# A nanobody against the CUB domain of mouse neuropilin-1

The target is a CUB domain of mouse neuropilin-1, a cell-surface receptor. Its site combines hydrophobic strand residues with neighbouring loops.

Target sequence: CSQNYTAPTGVIKSPGFPEKYPNSLECTYIIFAPKMSEIILEFESFDLEQDSNPPGGMFCRYDRLEIWDGFPEVGPHIGRYCGQKTPGRIRSSSGVLSMVFYTDSAIAKEGFSANYSVL

Starting nanobody: QVQLVESGGGLVQPGGSLRLSCAASGFQPVDALTIWVRQAPGKGPEWIAYINHNFYHNRDDSTKGRFTISRDNAKNTLYLQMTSLKPEDTALYYCARFSPIEEPQAYRGPGTQVTVSS

A model of the two together, with the target as the first chain:
């Protein structure tokens, strides 16, 4: 379920979108911008199982999408996302943008659909 | 079984040069994204170059064009040529592999220490 993206634009969807995503995933998505161009990522849809912790203090411990400006765990961490609130526009200035989609064995949702552009 | 083993580090004076090697087994570097990463004491990991089937890239914003990645497919080995070394380049250097075609796991080697001091 992992994939590299080198085209100047593209669409990245979770497995099975818009149907419920499978359990126990670790999918890595890496976007490469030639010439160190800027990458913009925007989500059209986002629905991941959210952590039932206290209101306002969501911590995405289970189903989550983690995003880095660079390679997974090797560049600045942009954020960790779950729940139904669509992440805001994500910007990478390093010429590499990566995401890792984690799911566990519990409840699944529709997942996500995102568009990217290399400027 | 995927393995990566780095070599070529050591103590070098400022202005010197080193060529690091990353010997791969259990996969061919031409078939998988492979990166060079460095980690200085007290700092997080920093990627400095990558290479895959179609292209490569040296990260100029952090290395100022002094480092160049290359590959020898016959030996399944990656290289990092470092020139004009500075004390700020002192770090543990390792290579890491990503493969979206097979099981997507980040594999890394134990690293080779580079120390730049007079």
């Amino acid at each position: 379920c992992s994939q590299n993206y080198t085209a100047p634009t593209g669409v990245i969807k979770s497995p099975g979108f818009p149907e419920k995503y499978p359990n126990s995933l670790e999918c890595t998505y890496i976007i490469f911008a030639p010439k160190m161009s800027e990458i913009i990522l925007e989500f059209e849809s986002f629905d991941l199982e959210q952590d039932s912790n206290p209101p306002g203090g969501m911590f995405c411990r289970y189903d989550r999408l983690e995003i880095w400006d660079g390679f997974p765990e090797v560049g600045p961490h942009i954020g960790r996302y779950c729940g139904q609130k669509t992440p805001g526009r994500i910007r990478s200035s390093s010429g590499v943008l990566s995401m890792v989609f984690y799911t566990d064995s519990a409840i699944a949702k529709e997942g996500f659909s995102a568009n990217y552009s290399v400027l | 079984q995927v393995q990566l083993v780095e070599s070529g580090g050591g103590l070098v004076q400022p202005g010197g040069s080193l060529r690091l090697s990353c010997a791969a087994s259990g996969f061919q570097p031409v078939d998988a994204l492979t990166i060079w990463v460095r980690q200085a004491p007290g700092k997080g990991p920093e990627w400095i170059a990558y290479i895959n089937h179609n292209f490569y890239h040296n990260r100029d914003d952090s290395t100022k064009g002094r480092f160049t990645i290359s590959r020898d497919n016959a030996k399944n080995t990656l290289y990092l040529q470092m020139t004009s070394l500075k004390p700020e380049d002192t770090a543990l250097y390792y290579c890491a592999r990503f493969s979206p075609i097979e099981e997507p796991q980040a594999y890394r080697g134990p690293g080779t220490q580079v120390t730049v001091s007079s």

Numbering is sequential along each chain. The binder's L33, I35, W47, Y50 and F98 gather around target F71, while L33, Y50 and F55 meet target F32. Framework residues V37 and P45 cover target V74.

All structures and binding effects here are computed predictions, not laboratory measurements. Each mutant is compared with its parent sequence, the best design up to that point.

## 1. I101G

The CDR3 mutation I101G increases predicted affinity relative to the parent sequence. Isoleucine makes no lasting target contact, and glycine only grazes target S2. The gain may therefore come from shedding bulk or freeing the loop's backbone. G101 is carried forward.

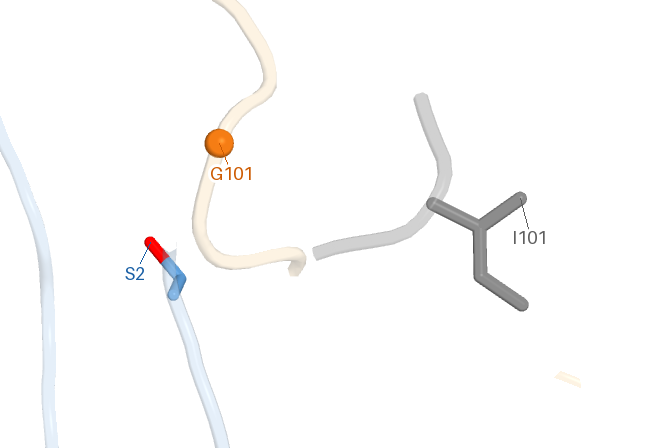
I101G near target S2, with the old side chain gray, the new residue orange and target residues blue. Only one of the repeated predictions is pictured each time, with dashes for its possible hydrogen bonds; the discussion ignores those that don't recur across predictions.

## 2. R59T

With R59T in CDR2, the binder is predicted to bind far worse. Arginine merely brushes target S94, yet with the short, neutral threonine the binder cannot be placed reliably. So faint a contact does not explain the loss.

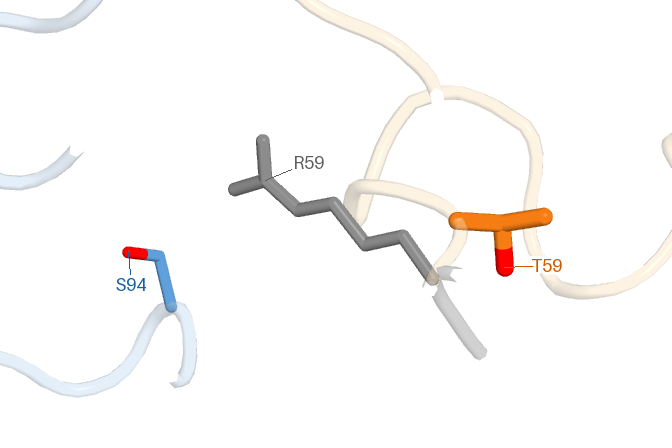
R59T beside target S94.

## 3. F98Y

The predicted affinity of the F98Y mutant comes out behind the parent's. This CDR3 phenylalanine rests against target F71 and P72; tyrosine keeps P72 but exchanges F71 for I30. Accommodating the hydroxyl may draw the ring away from a useful aromatic partner.

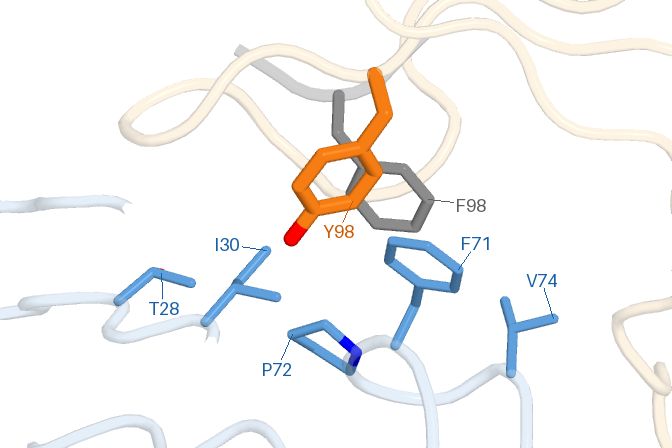
F98Y among target T28, I30, F71, P72 and V74.

## 4. R59L

R59L sharply decreases predicted affinity. Arginine's glancing contact with target S94 again gives way to an uncertain binding arrangement. A hydrophobic replacement fails as the polar one does, suggesting that arginine's length or charged tip matters.

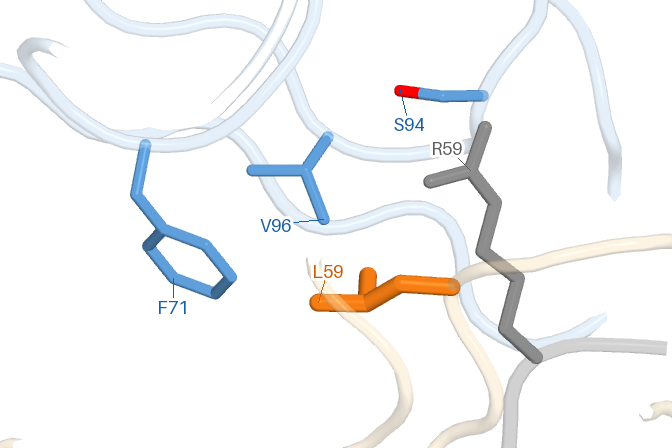
R59L overlaid on the parent's pose, with target F71, S94 and V96.

## 5. N52L

With N52L in place, the binder is expected to bind better. The CDR2 asparagine has no stable target partner, whereas leucine lies against target F32. Covering more of this aromatic ring plausibly outweighs the lost contact between binder F55 and target T6. L52 joins the parent sequence.

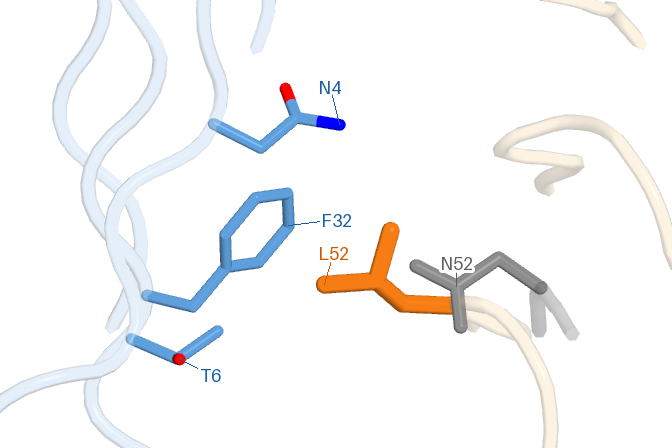
N52L with target N4, T6 and F32.

## 6. L33M and I35Y

The computed affinity of the L33M/I35Y mutant falls far behind the parent's. Both original CDR1 residues touch target F71, and L33 also meets target F32; the mutant has no dependable placement. Longer or bulkier side chains may crowd this patch, though neither mutation can be blamed individually.

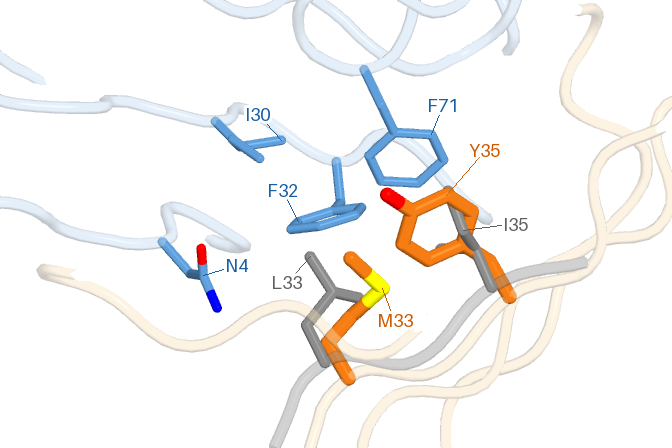
L33M and I35Y with target N4, I30, F32 and F71.

## 7. L52W

L52W lowers predicted affinity. Tryptophan retains leucine's contact with target F32 and reaches target N4 and T6. Elsewhere, a backbone hydrogen bond between binder P45 and target G75 gives way to one between binder W47 and target V74. Binder H57 leaves target P34, while CDR3 gains contacts. The large ring may shift the whole binder into a poorer fit.

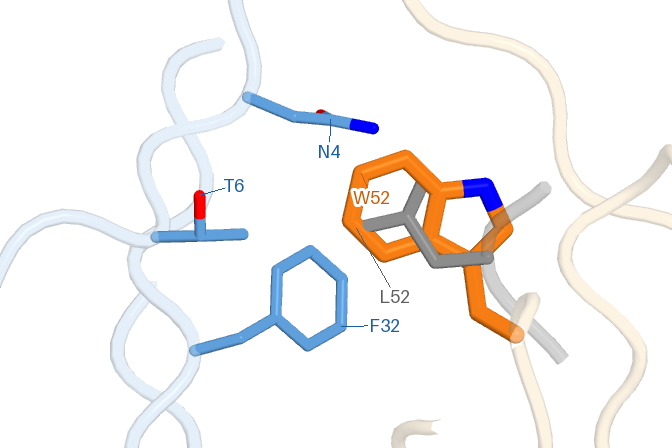
L52W with target N4, T6 and F32.

## 8. I35L and R59K

With I35L and R59K together, modelled binding is weaker. Leucine preserves isoleucine's contact with target F71. Lysine, although still positive, loses the contact arginine now makes with target M36, and the backbone bond to target G75 disappears. Either mutation could be responsible.

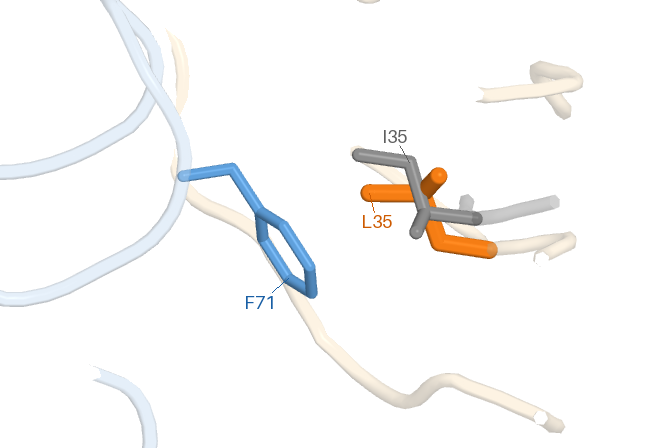
I35L against target F71.

## 9. R59Y

In predicted affinity, the R59Y mutant trails the parent sequence. Tyrosine gives up target M36 and only skims K35. Binder Y56 gains target T6, but binder W47 and H57 lose target S94 and P34, respectively. A rigid ring seems less suited than flexible arginine to these loops.

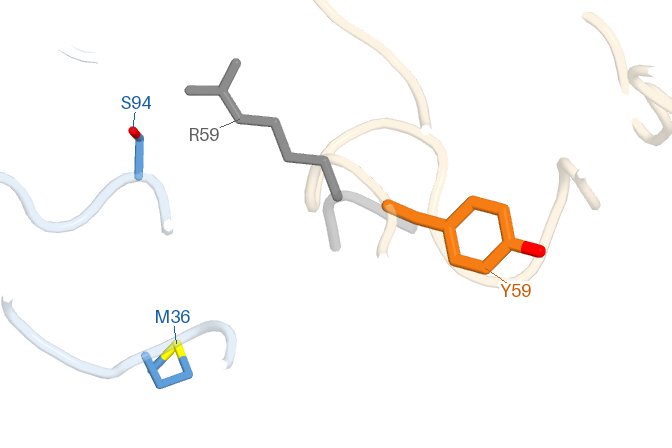
R59Y with target M36 and S94.

## 10. R59Y and Q105Y

Combining R59Y with Q105Y decreases predicted affinity. In CDR3, where glutamine has no steady partner, Y105 lies against target P72 and V74 and hydrogen-bonds to the P72 backbone. However, Y59 loses target M36, and other binder residues lose contacts with target G75, S94 and P34. The added CDR3 contacts apparently cannot offset R59Y.

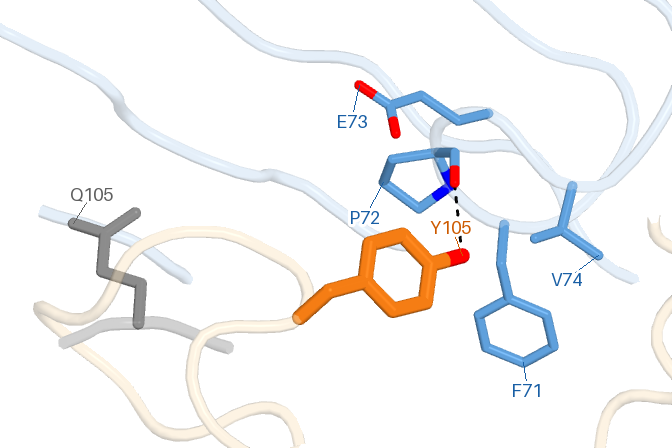
Q105Y beside target F71, P72, E73 and V74.

## 11. L33I and E103R

With L33I and E103R, the binder is predicted to bind less well. Isoleucine keeps leucine's partners, target F32 and F71, and neither residue at binder position 103 engages the target steadily. Binder W47 gains target G70 and V74, while the bond to target G75 and H57's packing against target P34 vanish. Isoleucine's branching may reseat the binder, but its effect is not isolated.

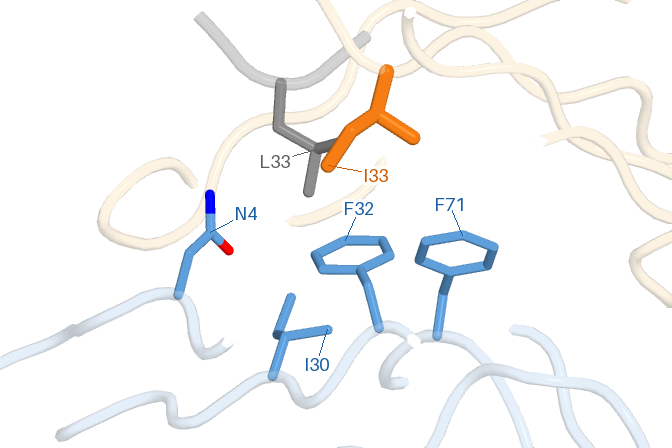
L33I with target N4, I30, F32 and F71.

## 12. P100I and E103R

The predicted affinity of the P100I/E103R mutant comes out ahead of the parent's. Isoleucine contacts target S2 as proline does, and the previously unengaged position 103 now brushes target E26 and E73. Binder F98 loses target P72. Positive charge may suit the two glutamates, and removing proline may relax CDR3, but the contributions cannot be separated. Both mutations are kept.

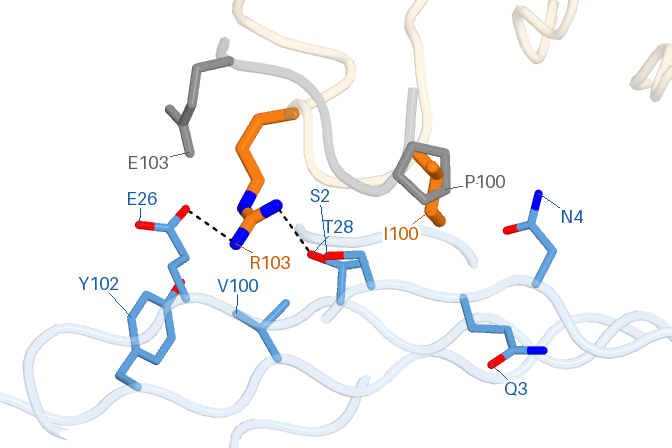
P100I and E103R with target residues including S2, Q3, N4, E26 and T28.

## 13. P104L

P104L greatly reduces computed affinity. Proline sits against target V74, whereas leucine finds no lasting partner. Binder F98 regains target P72, but the backbone bond to target G75 is lost. Proline's ring probably shapes CDR3 to fit this target loop.

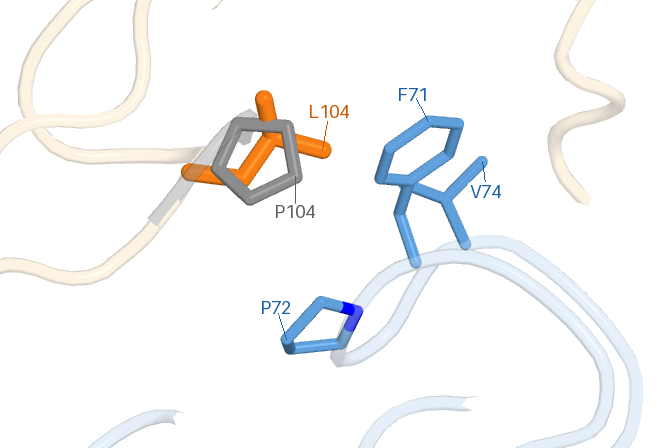
P104L near target F71, P72 and V74.

## 14. L33I and P104L

With L33I and P104L, the binder is expected to bind far worse. Position 33 still meets target F32 and F71, position 104 trades target V74 for T28 and P72, and binder H57 loses target M36. P104L alone causes a large loss, so it could account for this one.

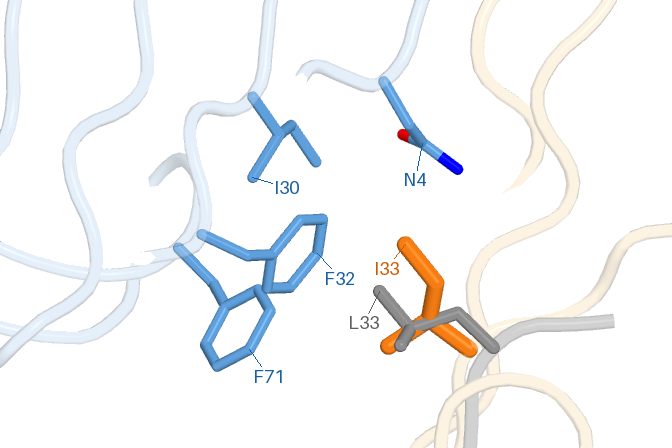
L33I with target N4, I30, F32 and F71.

## 15. L33Y

Set against the parent sequence, the L33Y mutant falls far behind in predicted affinity. Tyrosine adds target I30 to F32 and F71. However, the framework's backbone bond switches from target G75 to V74, and binder H57 loses both its packing and its hydrogen bond with target P34. The ring appears too large to fit without displacing the binder.

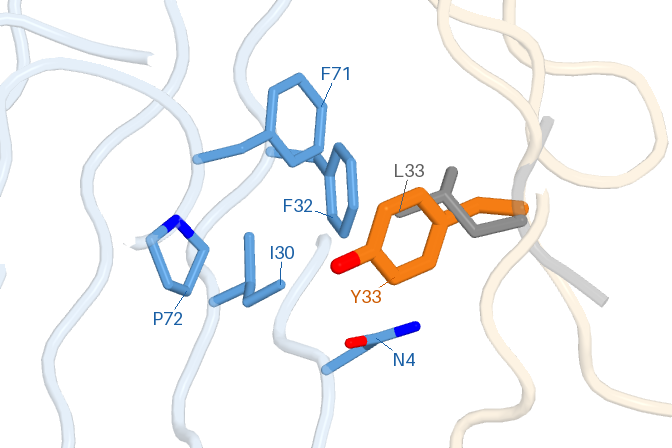
L33Y among target N4, I30, F32, F71 and P72.

## 16. Q105F

Q105F decreases predicted affinity relative to the parent sequence. Phenylalanine presses against target E73 and V74, which glutamine only grazes. Binder H57 gains target K35 but loses its hydrogen bond to the target P34 backbone. That loss, or a nonpolar ring beside a carboxylate, may outweigh the closer packing.

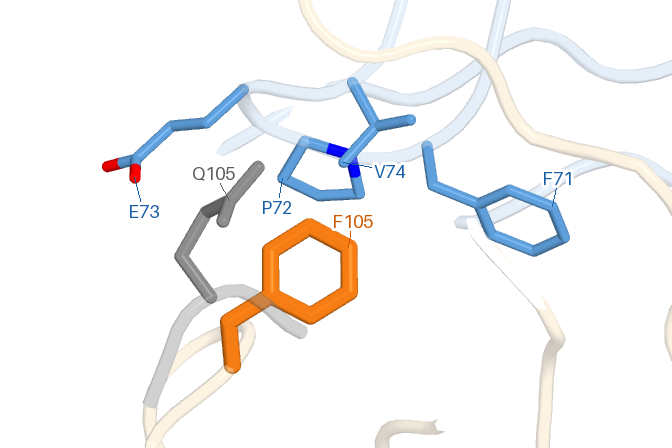
Q105F beside target F71, P72, E73 and V74.

## What the target asks of a binder

The best design carries N52L, P100I, I101G and E103R. Its predicted binding is far better than the starting nanobody's, and its interface is modelled with moderate confidence.

Final sequence: QVQLVESGGGLVQPGGSLRLSCAASGFQPVDALTIWVRQAPGKGPEWIAYILHNFYHNRDDSTKGRFTISRDNAKNTLYLQMTSLKPEDTALYYCARFSIGERPQAYRGPGTQVTVSS

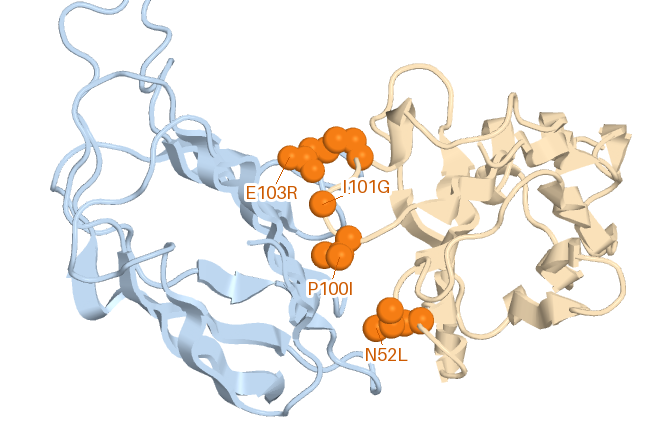
The final complex, with the target pale blue, the binder pale orange and mutated side chains as orange spheres.

The predictions favor a close hydrophobic fit over target F32, F71 and V96, supplied by binder L33, I35, W47, Y50 and L52. Positions 33 and 52 prefer leucine to the aromatic replacements tried. Binder V37, P45 and P104 cover target V74, with proline strongly preferred to leucine at 104.

Around this core, they favor arginine at binder position 59, glycine at 101, and the pairing of I100 with R103. Hydrogen bonds from binder P45 to target G75 and from binder H57 to target P34 appear worth preserving. They disfavor replacing R59, adding a hydroxyl to F98, or placing phenylalanine at 105. Bulk that gains local contacts while disturbing established ones elsewhere repeatedly lowers predicted affinity.